# Designing a nanobody against a helix-turn-helix regulator

Target, a helix-turn-helix transcriptional regulator from Acetobacteraceae (possibly one domain of it): MSLATRLRTLREHATLGQAEVAAALDVSIPTVSEWESGKKKPSRHRIPALARLFGVSTDYLLSGQELRLPDRDENGEEESLVALYRAADREVKIAVMTLLRAASDKN

Starting nanobody: QVQLVESGGGLVQAGGSLRLSCAASGIFSSLRILAWYRQDPGKQRALVARILGNDTTFYDDSVKGRFTISRDNAKNTVHLQMNSLKPEDTAVYYCNANRVRYMLQYWGQGTQVTVSS

Modelled complex:
């Protein structure tokens, strides 16, 4: 997944319009559109601002991967579970769901 | 598990003020996107105010200049200061937290705001 596609995906999941991103970063709406199409890349100094805007690390924004696990000073345990599940092999996904369903049925 | 609990709603005369608060259990990061939505009877939830990960704020045109969204990361709360209230502001107000990286949204149960004329 490219930086351009990740920017569009993050914006859409945040339920933001391109105009809201443009206003937050003091750039034009066409500039945001060009970033999201891949016609232009955000300048290096804007990468930290974009990361902060969407609440992601710069590593995630640039590469689509974390070099480390998410910040664990939050209740990020559920969010980490989702991320690990999505990255896991199919067989691991099945095993995890089997365990969780079994635990749920005891209630 | 993340829970959002709204408070501060109630009955108020037109022209009055209310301060809504939303306490989040298990969320401590300042980097998430937080919002207030409201739902009129028979309508879909509509955005009222949003605060982004960098603390940039956005407001629906109908509340701009009257409402202020803020957050306190030390107390893990988000607030909506509602001034110059109008009968049209009567709605159920919902707190929303968006963990965009993980595609997770959390919603409170809502708090009723009623503005009498």
């Amino acid at each position: 997944m490219s930086l351009a596609t990740r920017l569009r995906t993050l914006r859409e999941h945040a339920t933001l319009g391109q105009a809201e991103v443009a206003a937050a970063l003091d750039v034009s709406i066409p500039t945001v559109s060009e970033w999201e199409s891949g016609k232009k890349k955000p300048s290096r100094h804007r990468i930290p601002a974009l990361a902060r805007l969407f609440g992601v690390s710069t590593d995630y924004l640039l590469s689509g991967q974390e070099l480390r696990l998410p910040d664990r000073d939050e209740n990020g345990e559920e969010e980490s579970l989702v991320a690990l599940y999505r990255a896991a092999d199919r067989e691991v996904k099945i095993a995890v769901m089997t365990l969780l369903r079994a635990a749920s049925d005891k209630n | 598990q993340v829970q959002l609990v709204e408070s501060g709603g109630g009955l108020v005369q037109a022209g009055g003020s209310l301060r809504l608060s939303c306490a989040a259990s298990g969320i401590f990061s300042s980097l998430r996107i937080l919002a207030w939505y409201r739902q009129d009877p028979g309508k879909q939830r509509a955005l009222v105010a949003r605060i982004l990960g960098n603390d940039t704020t956005f407001y629906d045109d109908s509340v701009k200049g009257r409402f202020t969204i803020s957050r306190d990361n030390a107390k893990n709360t988000v607030h909506l200061q509602m001034n110059s209230l109008k009968p049209e502001d009567t709605a159920v107000y919902y707190c929303n937290a968006n963990r965009v990286r993980y595609m997770l949204q959390y919603w409170g149960q809502g708090t009723q705001v009623t503005v009498s004329s």

The nanobody's CDR2 initially lies against target T15, L16, E20, A24, R52 and L53. CDR3 reaches target L10, H13, A14, Y60, E66 and E79, among others, while CDR1 meets target R52 and G55.

All structures are computed, and every verdict on binding is a prediction from a modelled interface, not a measurement. Numbering is sequential along each chain, and residues belong to the nanobody unless marked as the target's. Each variant is compared with the baseline, the best design so far.

## G53A and M103G

Problem: In CDR2, G53 makes a backbone-to-backbone hydrogen bond with target L53. In CDR3, M103 packs against target H13. What do these substitutions do?

Solution: Predicted affinity is higher, and the variant becomes the baseline. The pose shifts, A53 keeps its bond, and the backbones of G103 and V100 both bond to target H13. V100 also gains target F54. Removing methionine may let CDR3 settle closer, though neither substitution is tested alone.

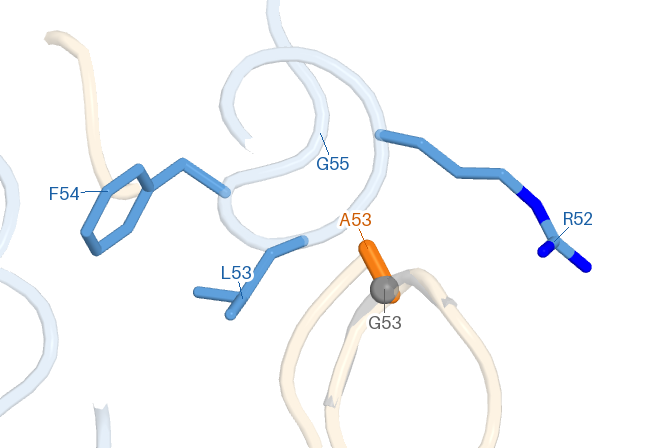
G53A beside target R52, L53, F54 and G55, with the old side chain gray, the new one orange and target residues blue. These views use one predicted model apiece and draw its polar contacts as dashes; some don't hold up in repeat predictions, and the text doesn't count them.

## F28S and T57I

Problem: Neither F28 in CDR1 nor T57 in CDR2 steadily touches the target. Does replacing them matter?

Solution: This is a better predicted binder, so both are kept. The new residues make no steady contact either. In a shifted pose, I33 gains target A14, while R32 leaves target G55 and A53 loses its backbone bond. Any benefit is probably indirect.

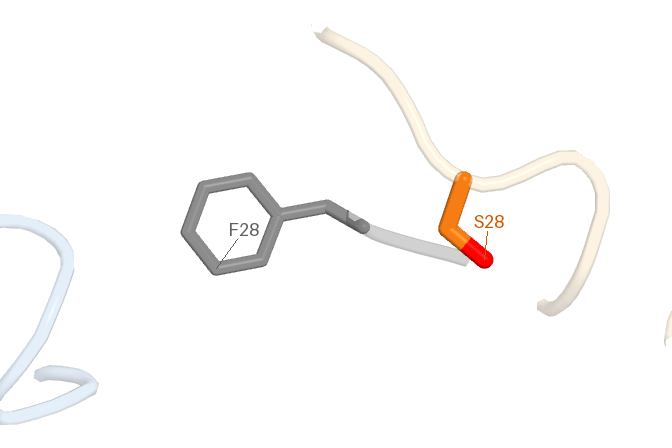
F28S, with the old binder laid onto the new pose and no target residue near enough to draw.

## S28Y and F58Y

Problem: S28 has no steady partner, and F58 in CDR2 packs against target E20. How do two tyrosines fare?

Solution: Predicted binding is much weaker, and the baseline stands. Y28 reaches target R72 and Y58 bonds to the backbone of target E20, but T56 leaves target A24. The added hydroxyl at 58 may displace CDR2, although Y28 could share the blame.

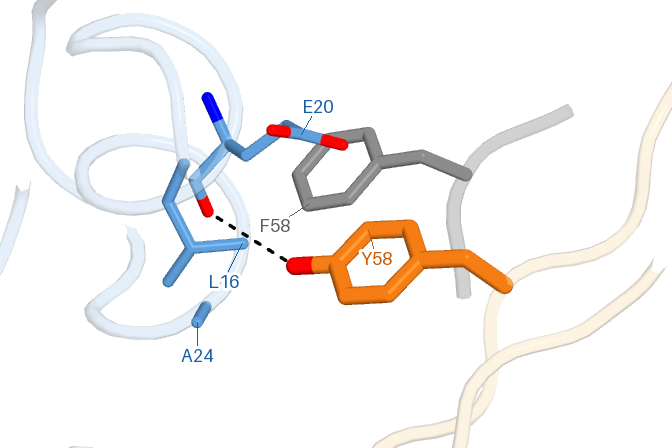
F58Y with target L16, E20 and A24.

## F58Y and G103E

Problem: F58 rests on target E20, and the G103 backbone bonds to target H13. What follows from tyrosine and glutamate here?

Solution: The variant is far inferior by the score and is dropped. The model finds no reliable pose, so contacts cannot be read. Glutamate may crowd the approach to target H13, and F58Y is again a suspect.

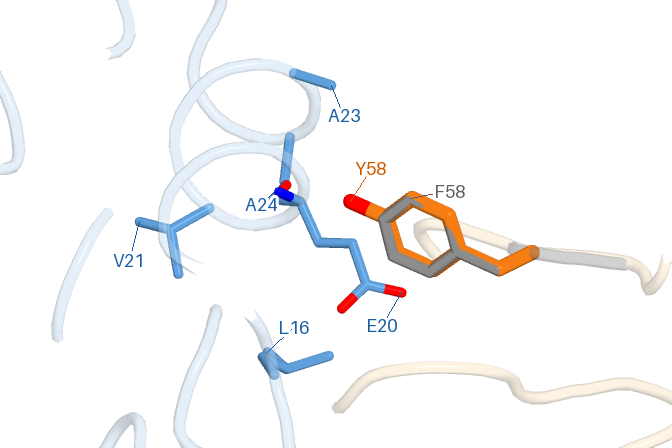
F58Y near target L16, E20, V21, A23 and A24, with the variant laid onto the earlier design's pose.

## L31I

Problem: L31 in CDR1 only grazes target F54 and G55. Is its isomer interchangeable with it?

Solution: Predicted affinity is lower, so leucine stays. I31 brushes only target G55, and R50 loses its bond to the backbone of target T15. Branching nearer the backbone may nudge the loops in this setting.

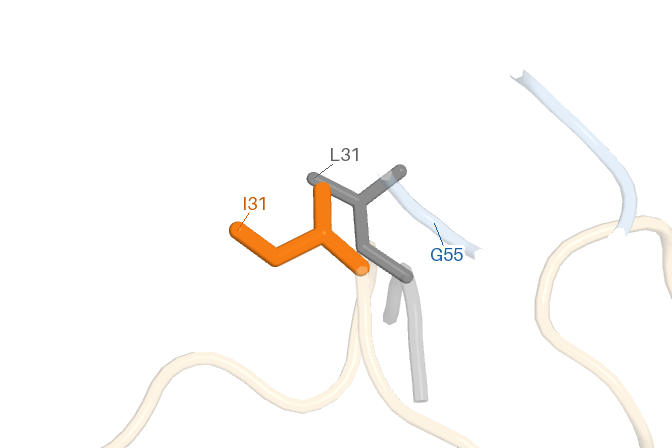
L31I beside target G55.

## L52N, F58L, R101M and L104F

Problem: In CDR2, L52 packs against target L16 and L53, and F58 against target E20. In CDR3, R101 lies on target Y60 and forms a salt bridge with target E66, while L104 has no steady contact. What if all four change?

Solution: A much poorer predicted binder results and is set aside. The pose moves, N52 and L58 scarcely reach the target, and R50 and T56 lose contacts. M101 packs against target V56 and Y60 but cannot form the salt bridge, and F104 remains unengaged. Lost nonpolar cover and lost charge pairing probably both contribute.

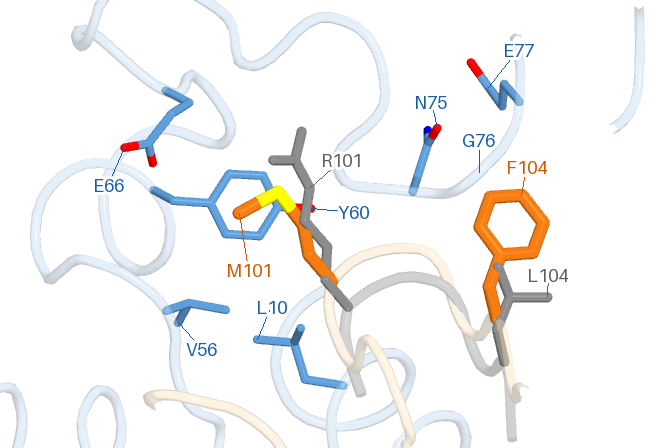
R101M and L104F among target L10, V56, Y60, E66, N75, G76 and E77.

## N98L

Problem: N98 in CDR3 hydrogen-bonds to the backbone of target H13. Can a nonpolar residue stand in?

Solution: Predicted affinity is essentially unchanged, and the baseline remains. L98 packs against target A14, while R50, L52 and T56 lose packing against target L16, L53 and A24, respectively. The hydrogen bond appears replaceable.

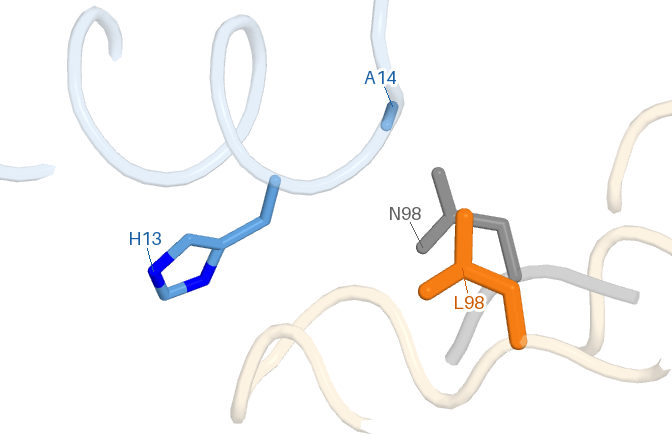
N98L with target H13 and A14.

## S28L

Problem: S28 makes no steady contact. What does a larger, hydrophobic residue do there?

Solution: Predicted binding is weaker, and serine is retained. L28 finds no steady partner, yet the pose shifts. R32 and A53 regain their earlier contacts, but R50 loses its bond to the backbone of target T15. Bulk here may affect how the loops sit.

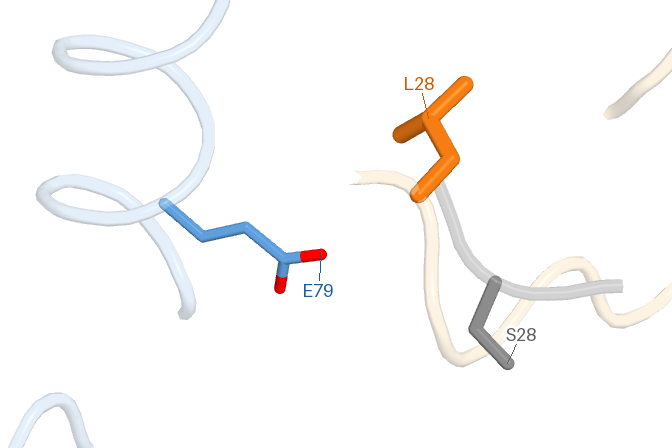
S28L and target E79, with the old binder laid onto the new pose.

## R99V

Problem: R99 in CDR3 originally paired with target E79 but has no steady contact in the baseline. How does valine compare?

Solution: Valine is superior by the score and enters the baseline. It only grazes target N75, and R50, L52 and T56 each lose some packing, so contacts do not explain the gain. Shedding a flexible, unpaired charge may help.

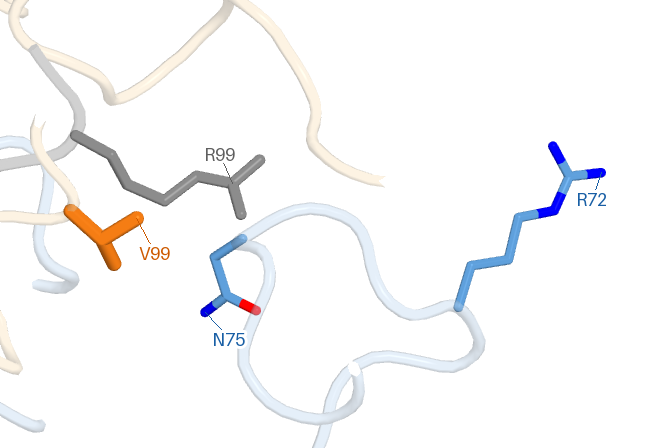
R99V near target R72 and N75.

## L31Q, R50F, G103S and Y106T

Problem: L31 now packs against target G55, R50 in CDR2 bonds to the backbone of target T15, and G103 bonds to target H13. Y106 in CDR3 brushes target E79 and S80. How does this combination fare?

Solution: Predicted affinity is far lower, and none is kept. F50 packs against target L16 and S103 against target H13, replacing both hydrogen bonds. Q31 hardly touches, and T106 has no steady partner. L52, T56 and V100 gain packing, which apparently cannot offset the lost polar anchors.

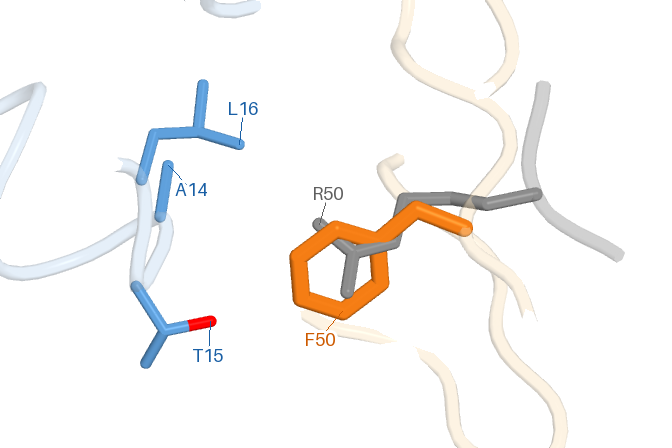
R50F with target A14, T15 and L16.

## L31I with V99 in place

Problem: L31 packs against target G55 in this baseline. How does isoleucine fare in this setting?

Solution: The variant is a poorer predicted binder and is discarded. I31 makes only glancing contact with target G55, although R101 gains target V56. Leucine's shape seems to suit this pose better.

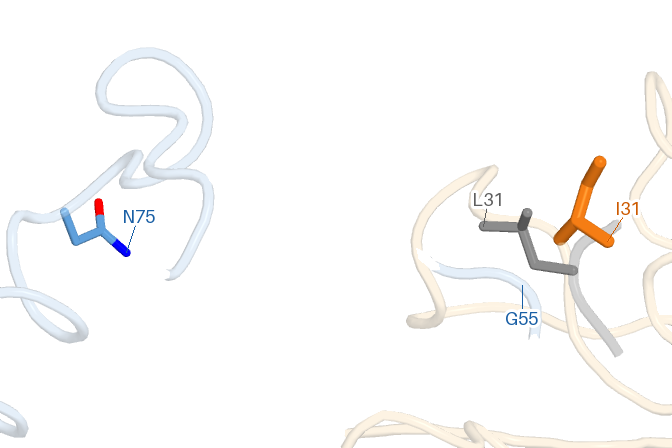
L31I with target G55 and N75.

## I33T and D55G

Problem: I33 in CDR1 packs against target A14, while D55 in CDR2 has no steady contact. What do smaller residues do?

Solution: Predicted binding is weaker, leaving the baseline unchanged. Neither new residue steadily touches the target, and L31 leaves target G55, though L52 regains target L53. Uncovering target A14 with nothing to replace I33 may be the cost.

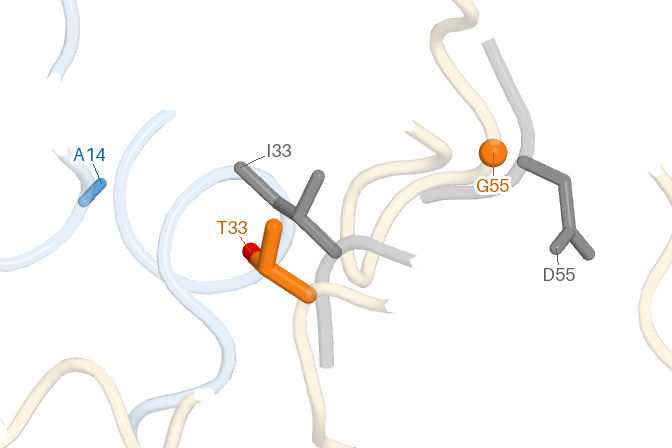
I33T and D55G, with target A14.

## A53S, N54D, N98V and G103M

Problem: A53 skims target residues 52–55. N54 in CDR2 packs against target R52 and L53 and bonds backbone to backbone with that arginine. N98 and G103 both bond to target H13. What happens when all four are replaced?

Solution: This set is far inferior by the score and is abandoned. No dependable pose emerges, so the cause is uncertain. Changing both loops' hydrogen-bonding sites together may be too disruptive.

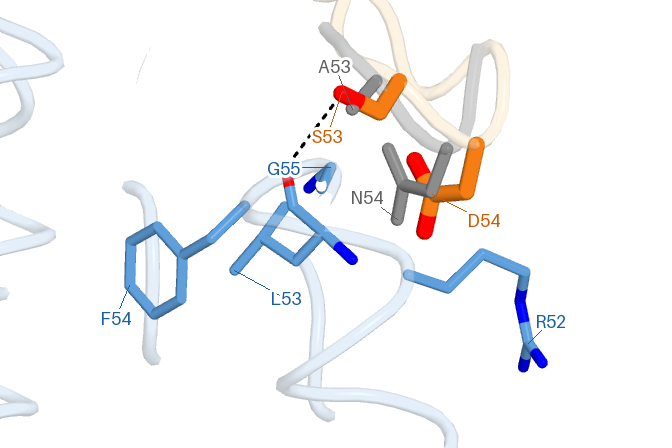
N54D and A53S beside target R52, L53, F54 and G55.

## G26N, L52V, R101W and Y102S

Problem: G26 in CDR1 grazes target E79, and L52 packs against target L16. R101 engages target H13, Y60 and E66, while its neighbour Y102 bonds to and packs against target E77. What is the combined effect?

Solution: Predicted affinity is much lower, and the baseline holds. V52 keeps target L16, N26 has no steady contact, and the S102 backbone bonds to the target's R101. W101 merely brushes target H13, while V100 loses target A14 and F54. Despite new CDR2 packing, losing the salt bridge and dislodging V100 probably dominate.

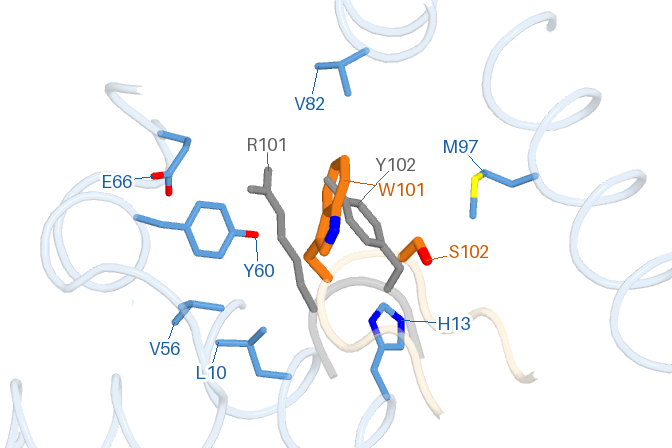
R101W and Y102S with target residues including L10, H13, V56, Y60 and E66.

## S29L, L31I, I33T and N98I

Problem: S29 in CDR1 has no steady contact, L31 packs against target G55, I33 against target A14, and N98 bonds to target H13. How do these substitutions work together?

Solution: Predicted binding is stronger, and all four are carried forward. The pose shifts, I98 packs against target A14, and R50, L52 and T56 recover target L16, L53 and A24. I31 and T33 touch only lightly, and L29 has no steady partner. I98 may take over from I33, and the new pose may accommodate I31, but no single substitution can be credited.

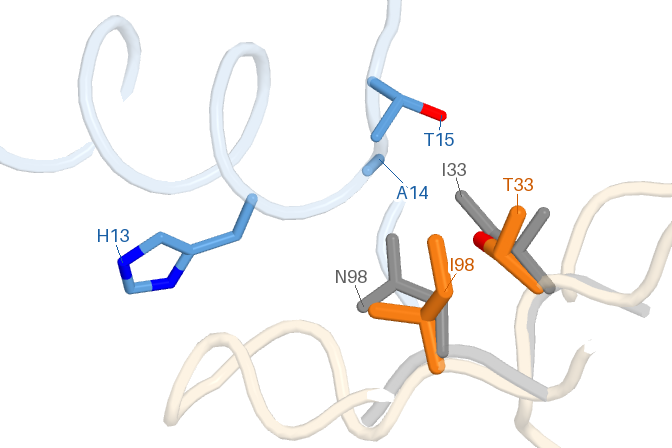
N98I and I33T by target H13, A14 and T15, with the old binder laid onto the new pose.

## S28K and R32Y

Problem: In CDR1, S28 has no steady contact and R32 just brushes target E79. What do lysine and tyrosine bring?

Solution: This is a poorer predicted binder, so neither is adopted. The pose shifts and the R101 backbone gains a bond to target H13, but neither new residue steadily meets the target. The contacts leave the decline unexplained.

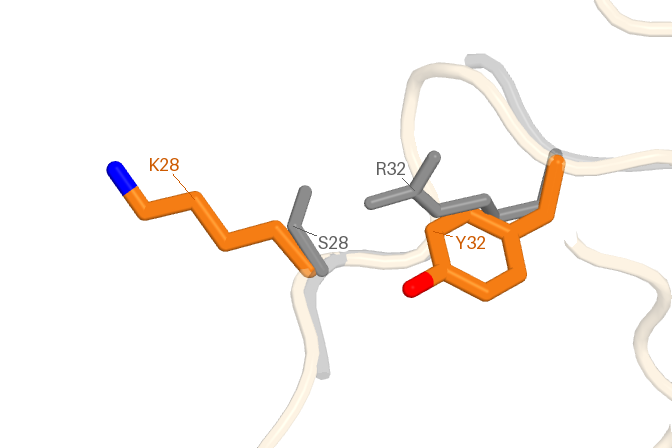
R32Y and S28K, with the old binder laid onto the new pose and no target residue near enough to draw.

## The best design

The best design carries F28S, S29L, L31I, I33T, G53A, T57I, N98I, R99V and M103G. Its predicted affinity is far higher than the starting nanobody's, and its interface is modelled with confidence.

Final sequence: QVQLVESGGGLVQAGGSLRLSCAASGISLSIRTLAWYRQDPGKQRALVARILANDTIFYDDSVKGRFTISRDNAKNTVHLQMNSLKPEDTAVYYCNAIVVRYGLQYWGQGTQVTVSS

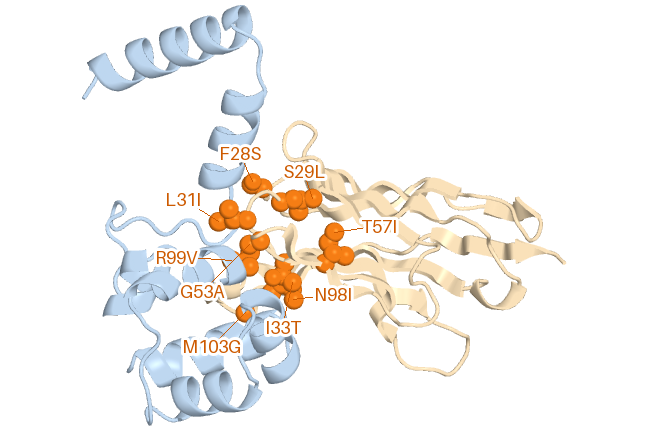
The whole final complex, with the target pale blue, the binder pale orange and side chains that differ from the start as orange spheres.

## What this target wants

The predictions favor two arginine anchors surrounded by close packing. R50 hydrogen-bonds to target T15 and pairs with target E20, while R101 lies on target Y60 and pairs with target E66.

In CDR2, they favor leucine at 52 against target L16 and L53, and phenylalanine at 58 against target E20. N54 holds target R52 and L53, and T56 covers target A24. In CDR3, they favor compact, nonpolar V100 against target L10, A14 and F54, with glycine at 103 so that both backbones can bond to target H13. Target A14 appears to want a hydrophobic neighbour, supplied here by I98. Away from the main contacts, small S28 and uncharged V99 are preferred.

The predictions argue against removing either arginine anchor, shrinking L52, replacing F58, or enlarging positions 28 and 103, although most of this evidence comes from combined substitutions. Context also matters: L31I lowers predicted affinity twice on its own, yet belongs to the best design.